Researcher: The target is a GIY-YIG domain-containing protein: MGGWVYIMTNKRDGVLYVGVTADIAARVTQHRSGEGAAFCRRYGLKRLVYAEPHDDIRDAIAREKAMKAWKREWKVELIEKANAEWSDLYGTLV

The starting antibody Fv, numbered sequentially along each chain, is: VH: QVQLQESGPGLVKPSETLSLTCTVSGFSISSGYWHWVRQAPGKGLEWLGVILRKGATRYNTPFTSRLTISVDTSKNQFSLKLSSVTAADTAVYYCARGSPSALLHWGQGTLVTVSS VL: EIVLTQSPDFQSVTPKEKVTITCRASQSVSSLVHWYQQKPDQSPKLLIKHASTLLSGIPSRFSGSGSGTDFTLTINSLEAEDAATYYCQQNFGIDITFGQGTKLEIK

Here is the predicted structure of the unmutated complex.
């Protein structure tokens, strides 16, 4: 069973939300519609800026836990290494 | 059974580009996570980077400006290019397969010497 | 950067002894430490994931423990074939880093 660790935001260098899911397209759709996490709804986090696949969801959960403990500067560095323009990756999922 | 084999020139001149290829058998390269690690003679392991599905890469910070990892799915291969090499880049280079964060299957390694 | 410092750098050991190798992280890495064995002239081999999970096919004399900053690899009854260099690795941070290695030699 695979899984994904991902980061949502509202804009370049905006508010960041780290999540984990078995179905990234479905979960990000929920966040974008306001039906996902309350934090994403509260801050309007509709842009997917980082996605990291794992073959085993347990590894994705462990990675998500680590990333939630990171200081903001590390989350920003990760996004910019993989997605320098902070482009919305949602279109690559659907 | 998954097997990885590094190939490329064993000698590279300073300031040139080090180029290696890892040939993968027993597993589709489009389904895995592919790492490069190196080990200078008598020294420890140093992670260089990983290429993930759909070509996303993570490079170890000191190598961000010099390192390129890429995949050729038609040949079931992935490659390493390290530009502007010096003697400090002399090492055994390993390719490896695993998760984005752990390295399960390793190639046998290939020594690359940087010398004029 | 997360630095992993292993102890000792080198240890001469007798078969059947219990051997302990430590790995200290420069900051908390939760339980996200892996252990590798590298025998002379061979590639590294993954032994333990996430501090304590022994990989299939690895002898039960190997065990790992720890969380936070302090981690231990234990070989409960050393065998001659265990002569190797052992590396810890963290995957908590952005970059994967390894410890400097611990070399075990027989006698």
């Amino acid at each position: 069973m695979g899984g994904w660790v991902y980061i949502m935001t509202n804009k370049r260098d905006g508010v960041l939300y780290v999540g984990v899911t078995a179905d990234i397209a479905a979960r990000v759709t929920q966040h974008r519609s306001g039906e996902g996490a309350a934090f994403c709804r509260r801050y309007g986090l509709k842009r997917l800026v980082y996605a990291e696949p794992h073959d085993d969801i347990r590894d994705a959960i462990a990675r998500e836990k680590a990333m939630k403990a990171w200081k903001r500067e590390w989350k920003v560095e990760l996004i910019e290494k993989a997605n320098a323009e902070w482009s919305d990756l949602y279109g690559t999922l659907v | 059974q998954v097997q990885l084999q590094e190939s490329g020139p064993g000698l590279v001149k300073p300031s040139e580009t080090l180029s290696l290829t890892c040939t993968v058998s027993g597993f589709s390269i489009s389904s895995g996570y592919w790492h490069w690690v190196r080990q200078a003679p008598g020294k420890g392991l140093e992670w260089l980077g990983v290429i993930l599905r759909k070509g996303a890469t993570r490079y170890n910070t000191p190598f961000t400006s010099r390192l390129t990892i890429s995949v050729d799915t038609s040949k079931n291969q992935f490659s390493l290019k390290l530009s502007s090499v010096t003697a400090a880049d002399t090492a055994v280079y390993y390719c490896a397969r695993g998760s984005p964060s752990a390295l399960l299957h390793w190639g046998q390694g290939t020594l690359v010497t940087v010398s004029s | 950067e997360i630095v992993l410092t292993q102890s000792p750098d080198f240890q001469s050991v007798t078969p059947k002894e219990k051997v302990t190798i430590t790995c200290r992280a420069s900051q908390s890495v939760s339980s996200l430490v892996h252990w590798y064995q590298q025998k002379p002239d061979q590639s590294p081999k993954l032994l333990i994931k996430h501090a304590s999970t022994l990989l299939s096919g690895i002898p039960s004399r190997f065990s790992g423990s720890g969380s936070g900053t302090d981690f231990t690899l234990t070989i409960n009854s050393l065998e001659a074939e265990d002569a190797a260099t052992y590396y810890c690795q963290q995957n908590f941070g952005i970059d994967i880093t390894f410890g400097q290695g611990t070399k075990l030699e027989i006698k």

Modeller: Every structure and outcome here is predicted; none is measured.

Researcher: Rate heavy-chain Ser99 to Tyr with light-chain Asn91 to Arg as positive, negative or null for affinity.

Modeller: Strongly negative, by prediction, so neither is kept. Ser99 has no stable contact, while Asn91's backbone hydrogen-bonds to target Arg63. The variant cannot be placed reliably, leaving the cause unclear.

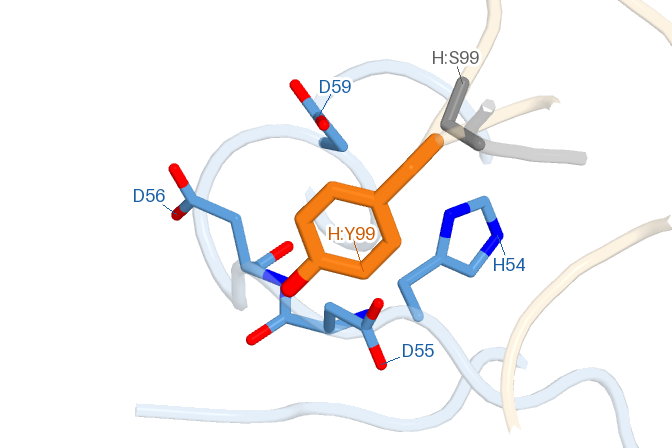
Heavy-chain Ser99 to Tyr is overlaid on the earlier pose near target His54 and Asp55, with old side chain gray, new orange and target blue. In every panel, a dashed line is a polar contact in that particular model; the discussion ignores those that don't recur across predictions.

Researcher: Would heavy-chain Tyr33 to Met and Pro100 to Leu, with light-chain Gln27 to Leu and Phe92 to Leu, be a gain or a loss?

Modeller: A large predicted loss. Originally, Tyr33 and Pro100 rest against target Pro53 and His54, and Phe92 against target Ala66, Trp70 and Trp74. No dependable arrangement emerges afterward, and the edits are dropped.

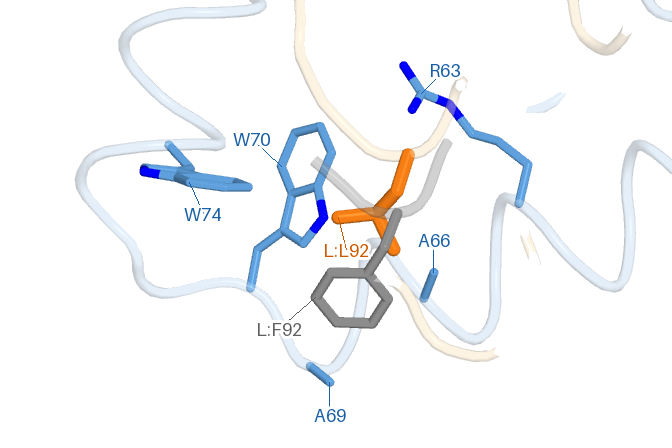
Light-chain Phe92 to Leu appears beside target Ala66, Trp70 and Trp74.

Researcher: Is heavy-chain Arg53 to Phe, with light-chain Phe92 to Tyr and Asp95 to Glu, an improvement or a regression?

Modeller: A large predicted improvement, and all three carry forward. Tyr92 preserves the aromatic packing and Glu95 the salt bridge to target Lys81, while Phe53 gives up arginine's contact with target Pro53. These contacts don't explain the gain.

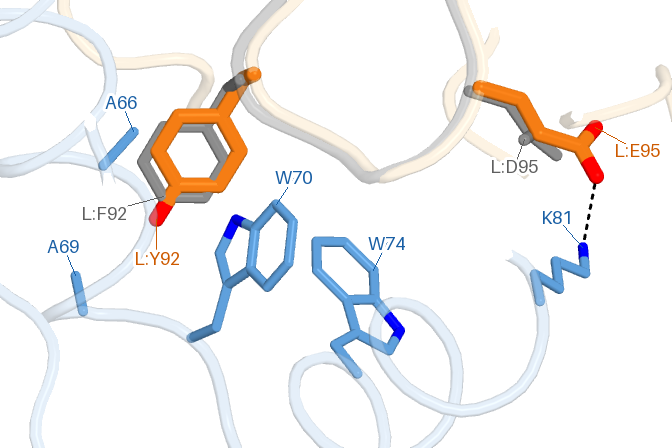
Light-chain Phe92 to Tyr and Asp95 to Glu appear with target Trp70, Trp74 and Lys81.

Researcher: Is binding lost with heavy-chain Ala56 to Met and Pro100 to Met?

Modeller: No, predicted binding improves, and both stay. Ala56 reaches only target Ala82; Met56 adds target Tyr50 and Leu89, plausibly burying more hydrophobic surface. Position 100 also switches from target His54 to Glu52, so either edit could matter.

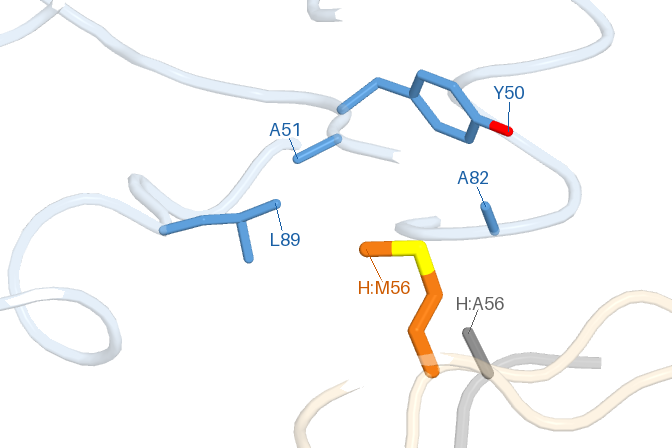
Heavy-chain Ala56 to Met is shown with target Tyr50, Ala82 and Leu89.

Researcher: How do light-chain His50 to Phe and Gly93 to Ile rate for affinity?

Modeller: Strongly negative in the prediction; both are discarded. Phe50 keeps target Asp59 and adds Ala62. Ile93 meets target Trp74 but loses glycine's backbone hydrogen bond to target Arg63, possibly a poor trade.

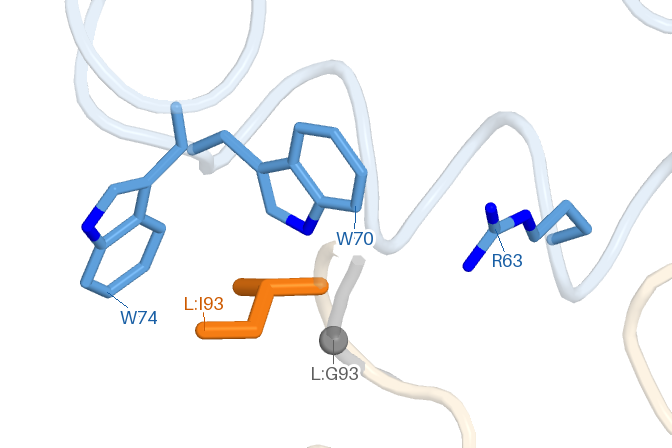
Light-chain Gly93 to Ile is drawn with target Arg63 and Trp74.

Researcher: Would heavy-chain Phe53 to Ile and Arg97 to Lys, with light-chain Leu32 to Asp, be a gain or a loss?

Modeller: A large computed loss, so none stays. In the best design so far, Phe53 lies against target Trp4, Ala51 and Leu93; isoleucine loses them all. Arg97's salt bridge to target Asp55 and Leu32's packing against target Ala62 also disappear.

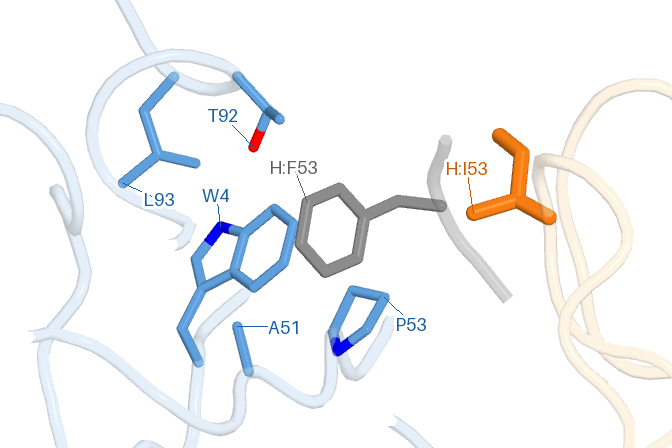
Heavy-chain Phe53 to Ile appears with target Trp4, Ala51 and Leu93.

Researcher: Are heavy-chain Tyr33 to Trp, Ser99 to Val and Ser101 to Asp, with light-chain Lys49 to Leu, an improvement or a regression?

Modeller: A large predicted regression, also discarded. Beforehand, Tyr33 and Ser99 hydrogen-bond to target Asp55 and His54, and Lys49 pairs with target Asp59. The variant's placement is uncertain, but a more negative binder may suit this acidic patch poorly.

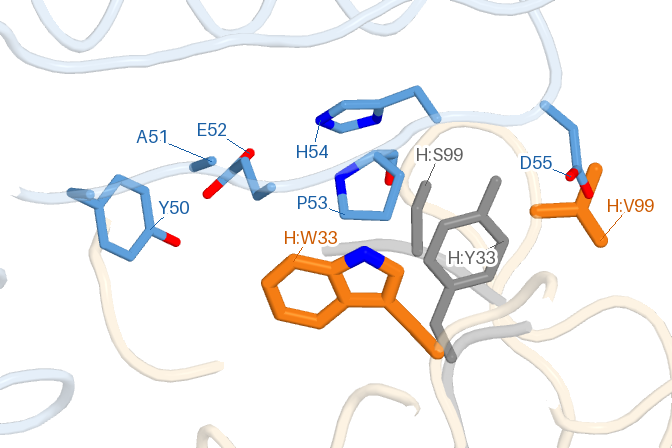
Heavy-chain Tyr33 to Trp and Ser99 to Val are overlaid on the earlier pose near target His54 and Asp55.

Researcher: Is binding lost with heavy-chain Lys54 to Tyr and Met56 to Val, plus light-chain Gly93 to Val and Glu95 to Asp?

Modeller: Yes, predicted binding declines sharply, and none is kept. Tyr54 adds a hydrogen bond to target Ala51's backbone, but the shorter Val56 loses target Tyr50 and Leu89. Val93 forfeits the bond to target Arg63, and Asp95 only grazes target Lys81.

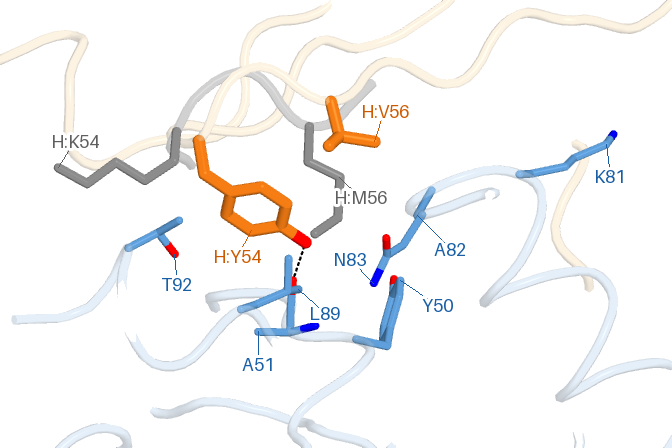
Heavy-chain Met56 to Val and Lys54 to Tyr appear with target Ala82, Leu89 and Thr92.

Researcher: Rate heavy-chain Ser101 to Gly with light-chain Gly93 to Ala and Ile94 to Leu.

Modeller: Strongly negative, as modelled, so they are dropped. Ser101 has little contact to lose, Ala93 still bonds to target Arg63, and Leu94 keeps isoleucine's partners. Light-chain Tyr92 loses its backbone bond to that arginine, but the contacts hardly explain such a fall.

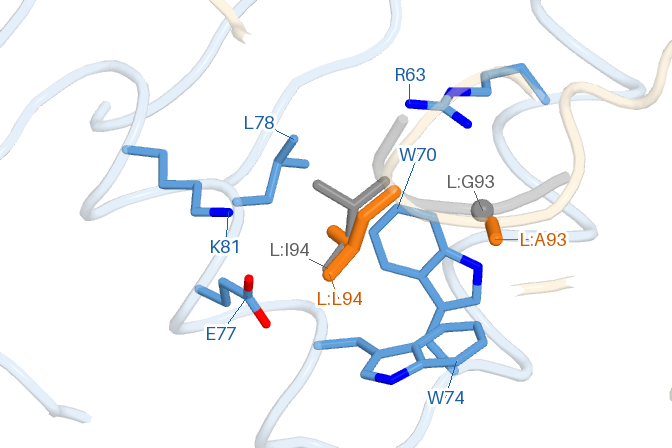
Light-chain Ile94 to Leu and Gly93 to Ala are shown with target Arg63, Trp74 and Leu78.

Researcher: Would heavy-chain Ile29 to Val and Arg58 to Val be a gain or a loss?

Modeller: A predicted gain, and both carry forward. Position 29 has no stable contact either way. Val58 sacrifices packing and a hydrogen bond to target Tyr50, but removes a positive charge near target Arg63, perhaps relieving repulsion.

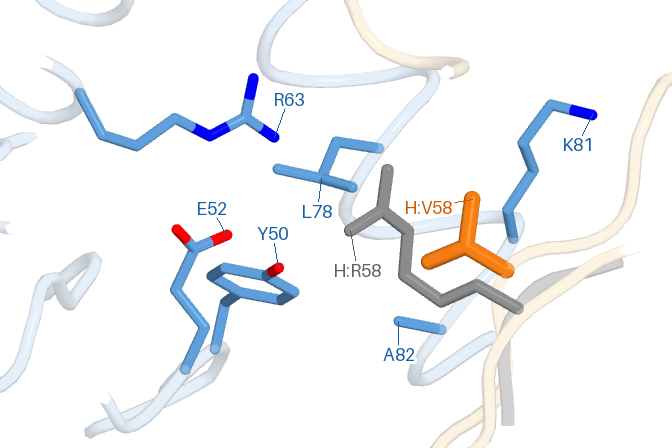
Heavy-chain Arg58 to Val appears with target Tyr50 and Arg63.

Researcher: Do heavy-chain Ser31 to Leu, Tyr33 to Val and Leu52 to Phe bring improvement or regression?

Modeller: Neither; predicted binding is on par, so they aren't adopted. Position 31 stays uninvolved. Val33 loses tyrosine's hydrogen bonds to target Asp55, while Phe52 extends its packing from target Tyr50 to Glu52, possibly compensating.

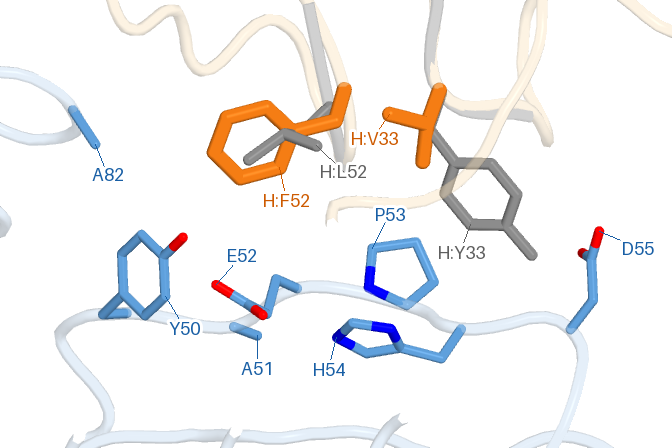
Heavy-chain Leu52 to Phe and Tyr33 to Val are drawn with target Tyr50, Glu52 and Asp55.

Researcher: Is binding lost with heavy-chain Phe53 to Leu and Thr57 to Tyr, plus light-chain Asn91 to Glu and Glu95 to Tyr?

Modeller: Yes, computed binding declines, and none stays. Leu53 trades target Thr92 and Leu93 for Ala51 and Pro53. Tyr95 replaces the salt bridge to target Lys81 with a hydrogen bond to target Glu77. Contacts at 57 and 91 are unchanged.

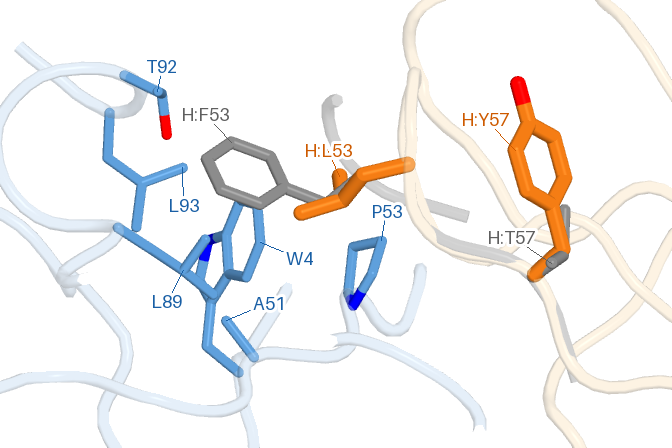
Heavy-chain Phe53 to Leu and Thr57 to Tyr appear with target Trp4, Pro53 and Leu93.

Researcher: Rate heavy-chain Tyr33 to Val, Leu52 to Phe and Ala102 to Phe, with light-chain Asn91 to Gly.

Modeller: Positive, by prediction; all four carry forward. Phe102 reaches target Asp59, which alanine does not, and Gly91 keeps the backbone bond to target Arg63. Val33 and Phe52 repeat their contacts from the earlier neutral variant, suggesting the other edits contribute, though neither is isolated.

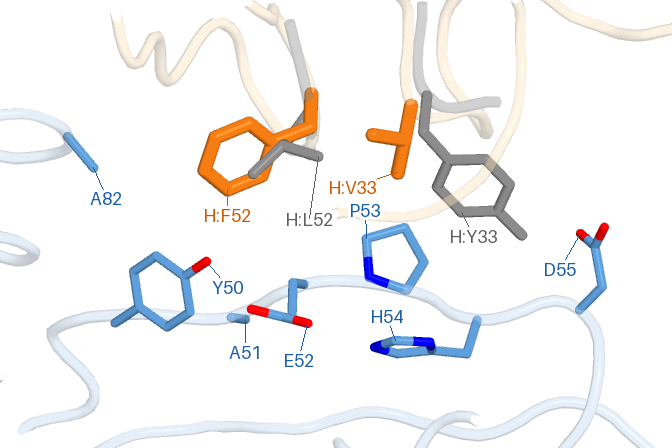
Heavy-chain Tyr33 to Val and Leu52 to Phe are shown with target Tyr50, Glu52 and Pro53.

Researcher: Would heavy-chain Arg97 to Gly and Leu104 to Arg be a gain or a loss?

Modeller: Neither one, as modelled, so the best design so far stands. Arg97's salt bridge and Leu104's faint contact with target Asp55 both vanish, suggesting that bridge is dispensable here.

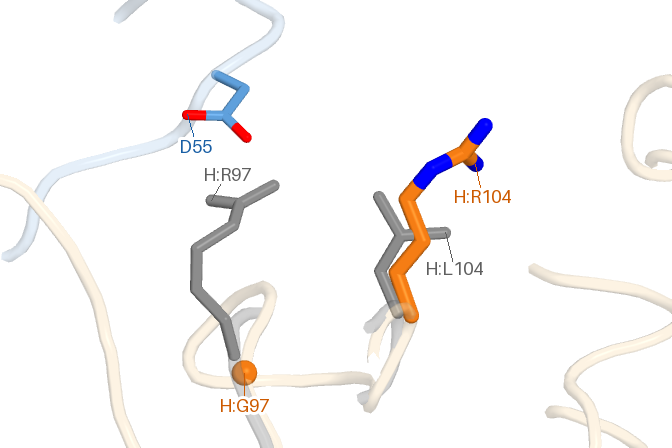
Heavy-chain Arg97 to Gly and Leu104 to Arg appear with target Asp55.

Researcher: Are heavy-chain Val33 to Thr and Phe52 to Leu, with light-chain Tyr92 to Phe, an improvement or a regression?

Modeller: Neither; they are predicted to perform on par and aren't kept. Thr33 loosens contact with target Pro53, while Leu52 and Phe92 retain their partners. Tyr92's hydroxyl therefore seems unnecessary.

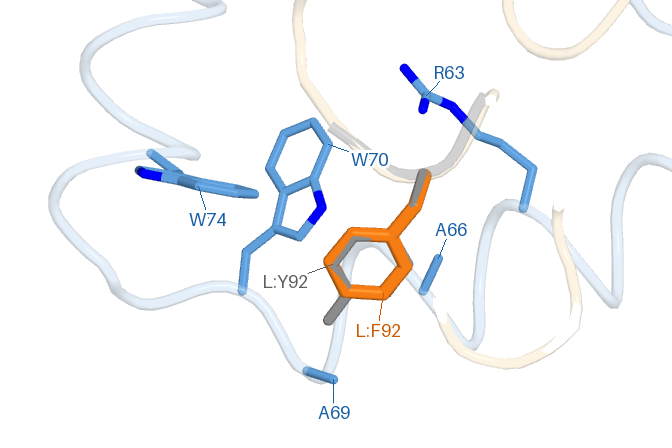
Light-chain Tyr92 to Phe is drawn with target Ala66, Trp70 and Trp74.

Researcher: Is binding lost with light-chain Gly93 to Asp and Ile94 to Met?

Modeller: No, predicted binding is preserved, though neither is adopted. Asp93 keeps the backbone bond to target Arg63 and adds target Trp74, so glycine isn't essential. Met94 retains isoleucine's packing and also reaches target Lys81.

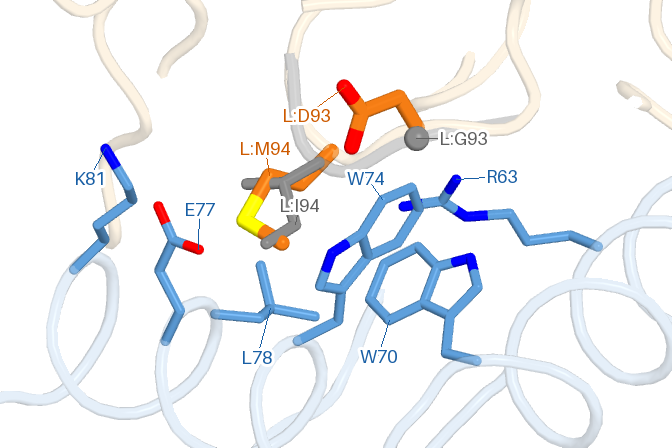
Light-chain Ile94 to Met and Gly93 to Asp appear with target Arg63, Trp74 and Lys81.

Researcher: Rate light-chain Gly91 to Ser and Tyr92 to Phe.

Modeller: Null, by prediction, so neither stays. The backbone bonds from light-chain 91 through 93 to target Arg63 disappear, while aromatic packing persists. Losing those bonds therefore seems insufficient to explain the earlier declines.

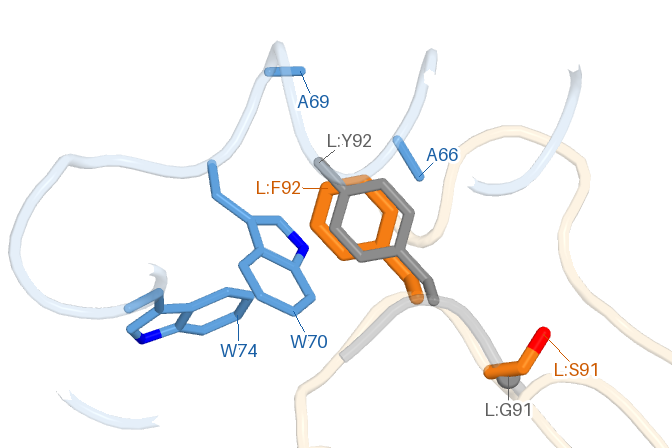
Light-chain Tyr92 to Phe and Gly91 to Ser are shown with target Trp70 and Trp74.

Researcher: Would heavy-chain Phe53 to Thr, Val58 to Trp and Ser99 to His, with light-chain Ile94 to Asn, be a gain or a loss?

Modeller: A large predicted loss, and none is kept. Thr53 loses target Trp4 and Leu89, and Asn94 loses target Trp74 and Leu78. Polar side chains probably cover these hydrophobic patches poorly, outweighing Trp58's added packing and His99's hydrogen bond to target His54.

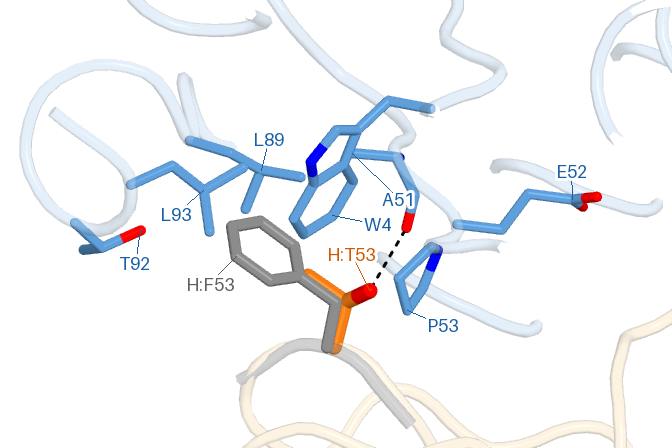
Heavy-chain Phe53 to Thr appears with target Trp4, Leu89 and Leu93.

Researcher: Which design is best overall?

Modeller: The variant that introduces heavy-chain Phe102 and light-chain Gly91, predicted to bind far better than the start, with a confidently modelled interface: VH: QVQLQESGPGLVKPSETLSLTCTVSGFSVSSGVWHWVRQAPGKGLEWLGVIFFKGMTVYNTPFTSRLTISVDTSKNQFSLKLSSVTAADTAVYYCARGSMSFLLHWGQGTLVTVSS VL: EIVLTQSPDFQSVTPKEKVTITCRASQSVSSLVHWYQQKPDQSPKLLIKHASTLLSGIPSRFSGSGSGTDFTLTINSLEAEDAATYYCQQGYGIEITFGQGTKLEIK

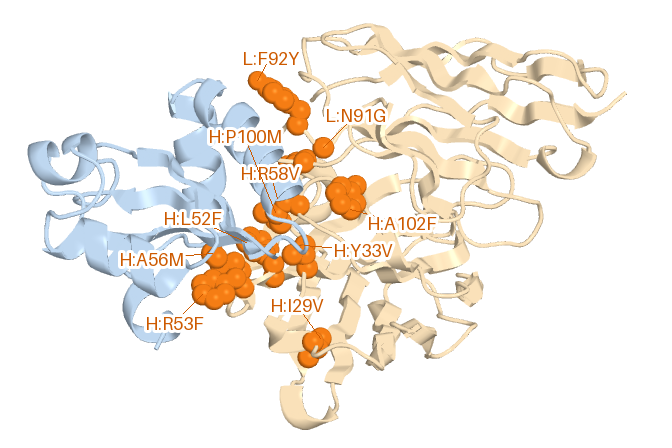
The final complex shows the target pale blue, the binder pale orange and side chains changed from the start as orange spheres.

Researcher: What does this target want from a binder?

Modeller: The predictions favor covering two hydrophobic patches. Around target Trp70 and Trp74, they favor an aromatic ring at light-chain 92 and isoleucine or methionine at 94. Across target Trp4, Ala51, Ala82, Leu89 and Leu93, they favor heavy-chain Phe53's broad ring and Met56's long reach. The best design also pairs light-chain Lys49 with target Asp59 and light-chain Glu95 with target Lys81, and has a small, uncharged residue at heavy-chain 58.

They disfavor smaller side chains at heavy-chain 53 and 56, a polar one at light-chain 94, and alanine, valine or isoleucine at light-chain 93. Because every variant combines edits, each of these preferences remains an inference.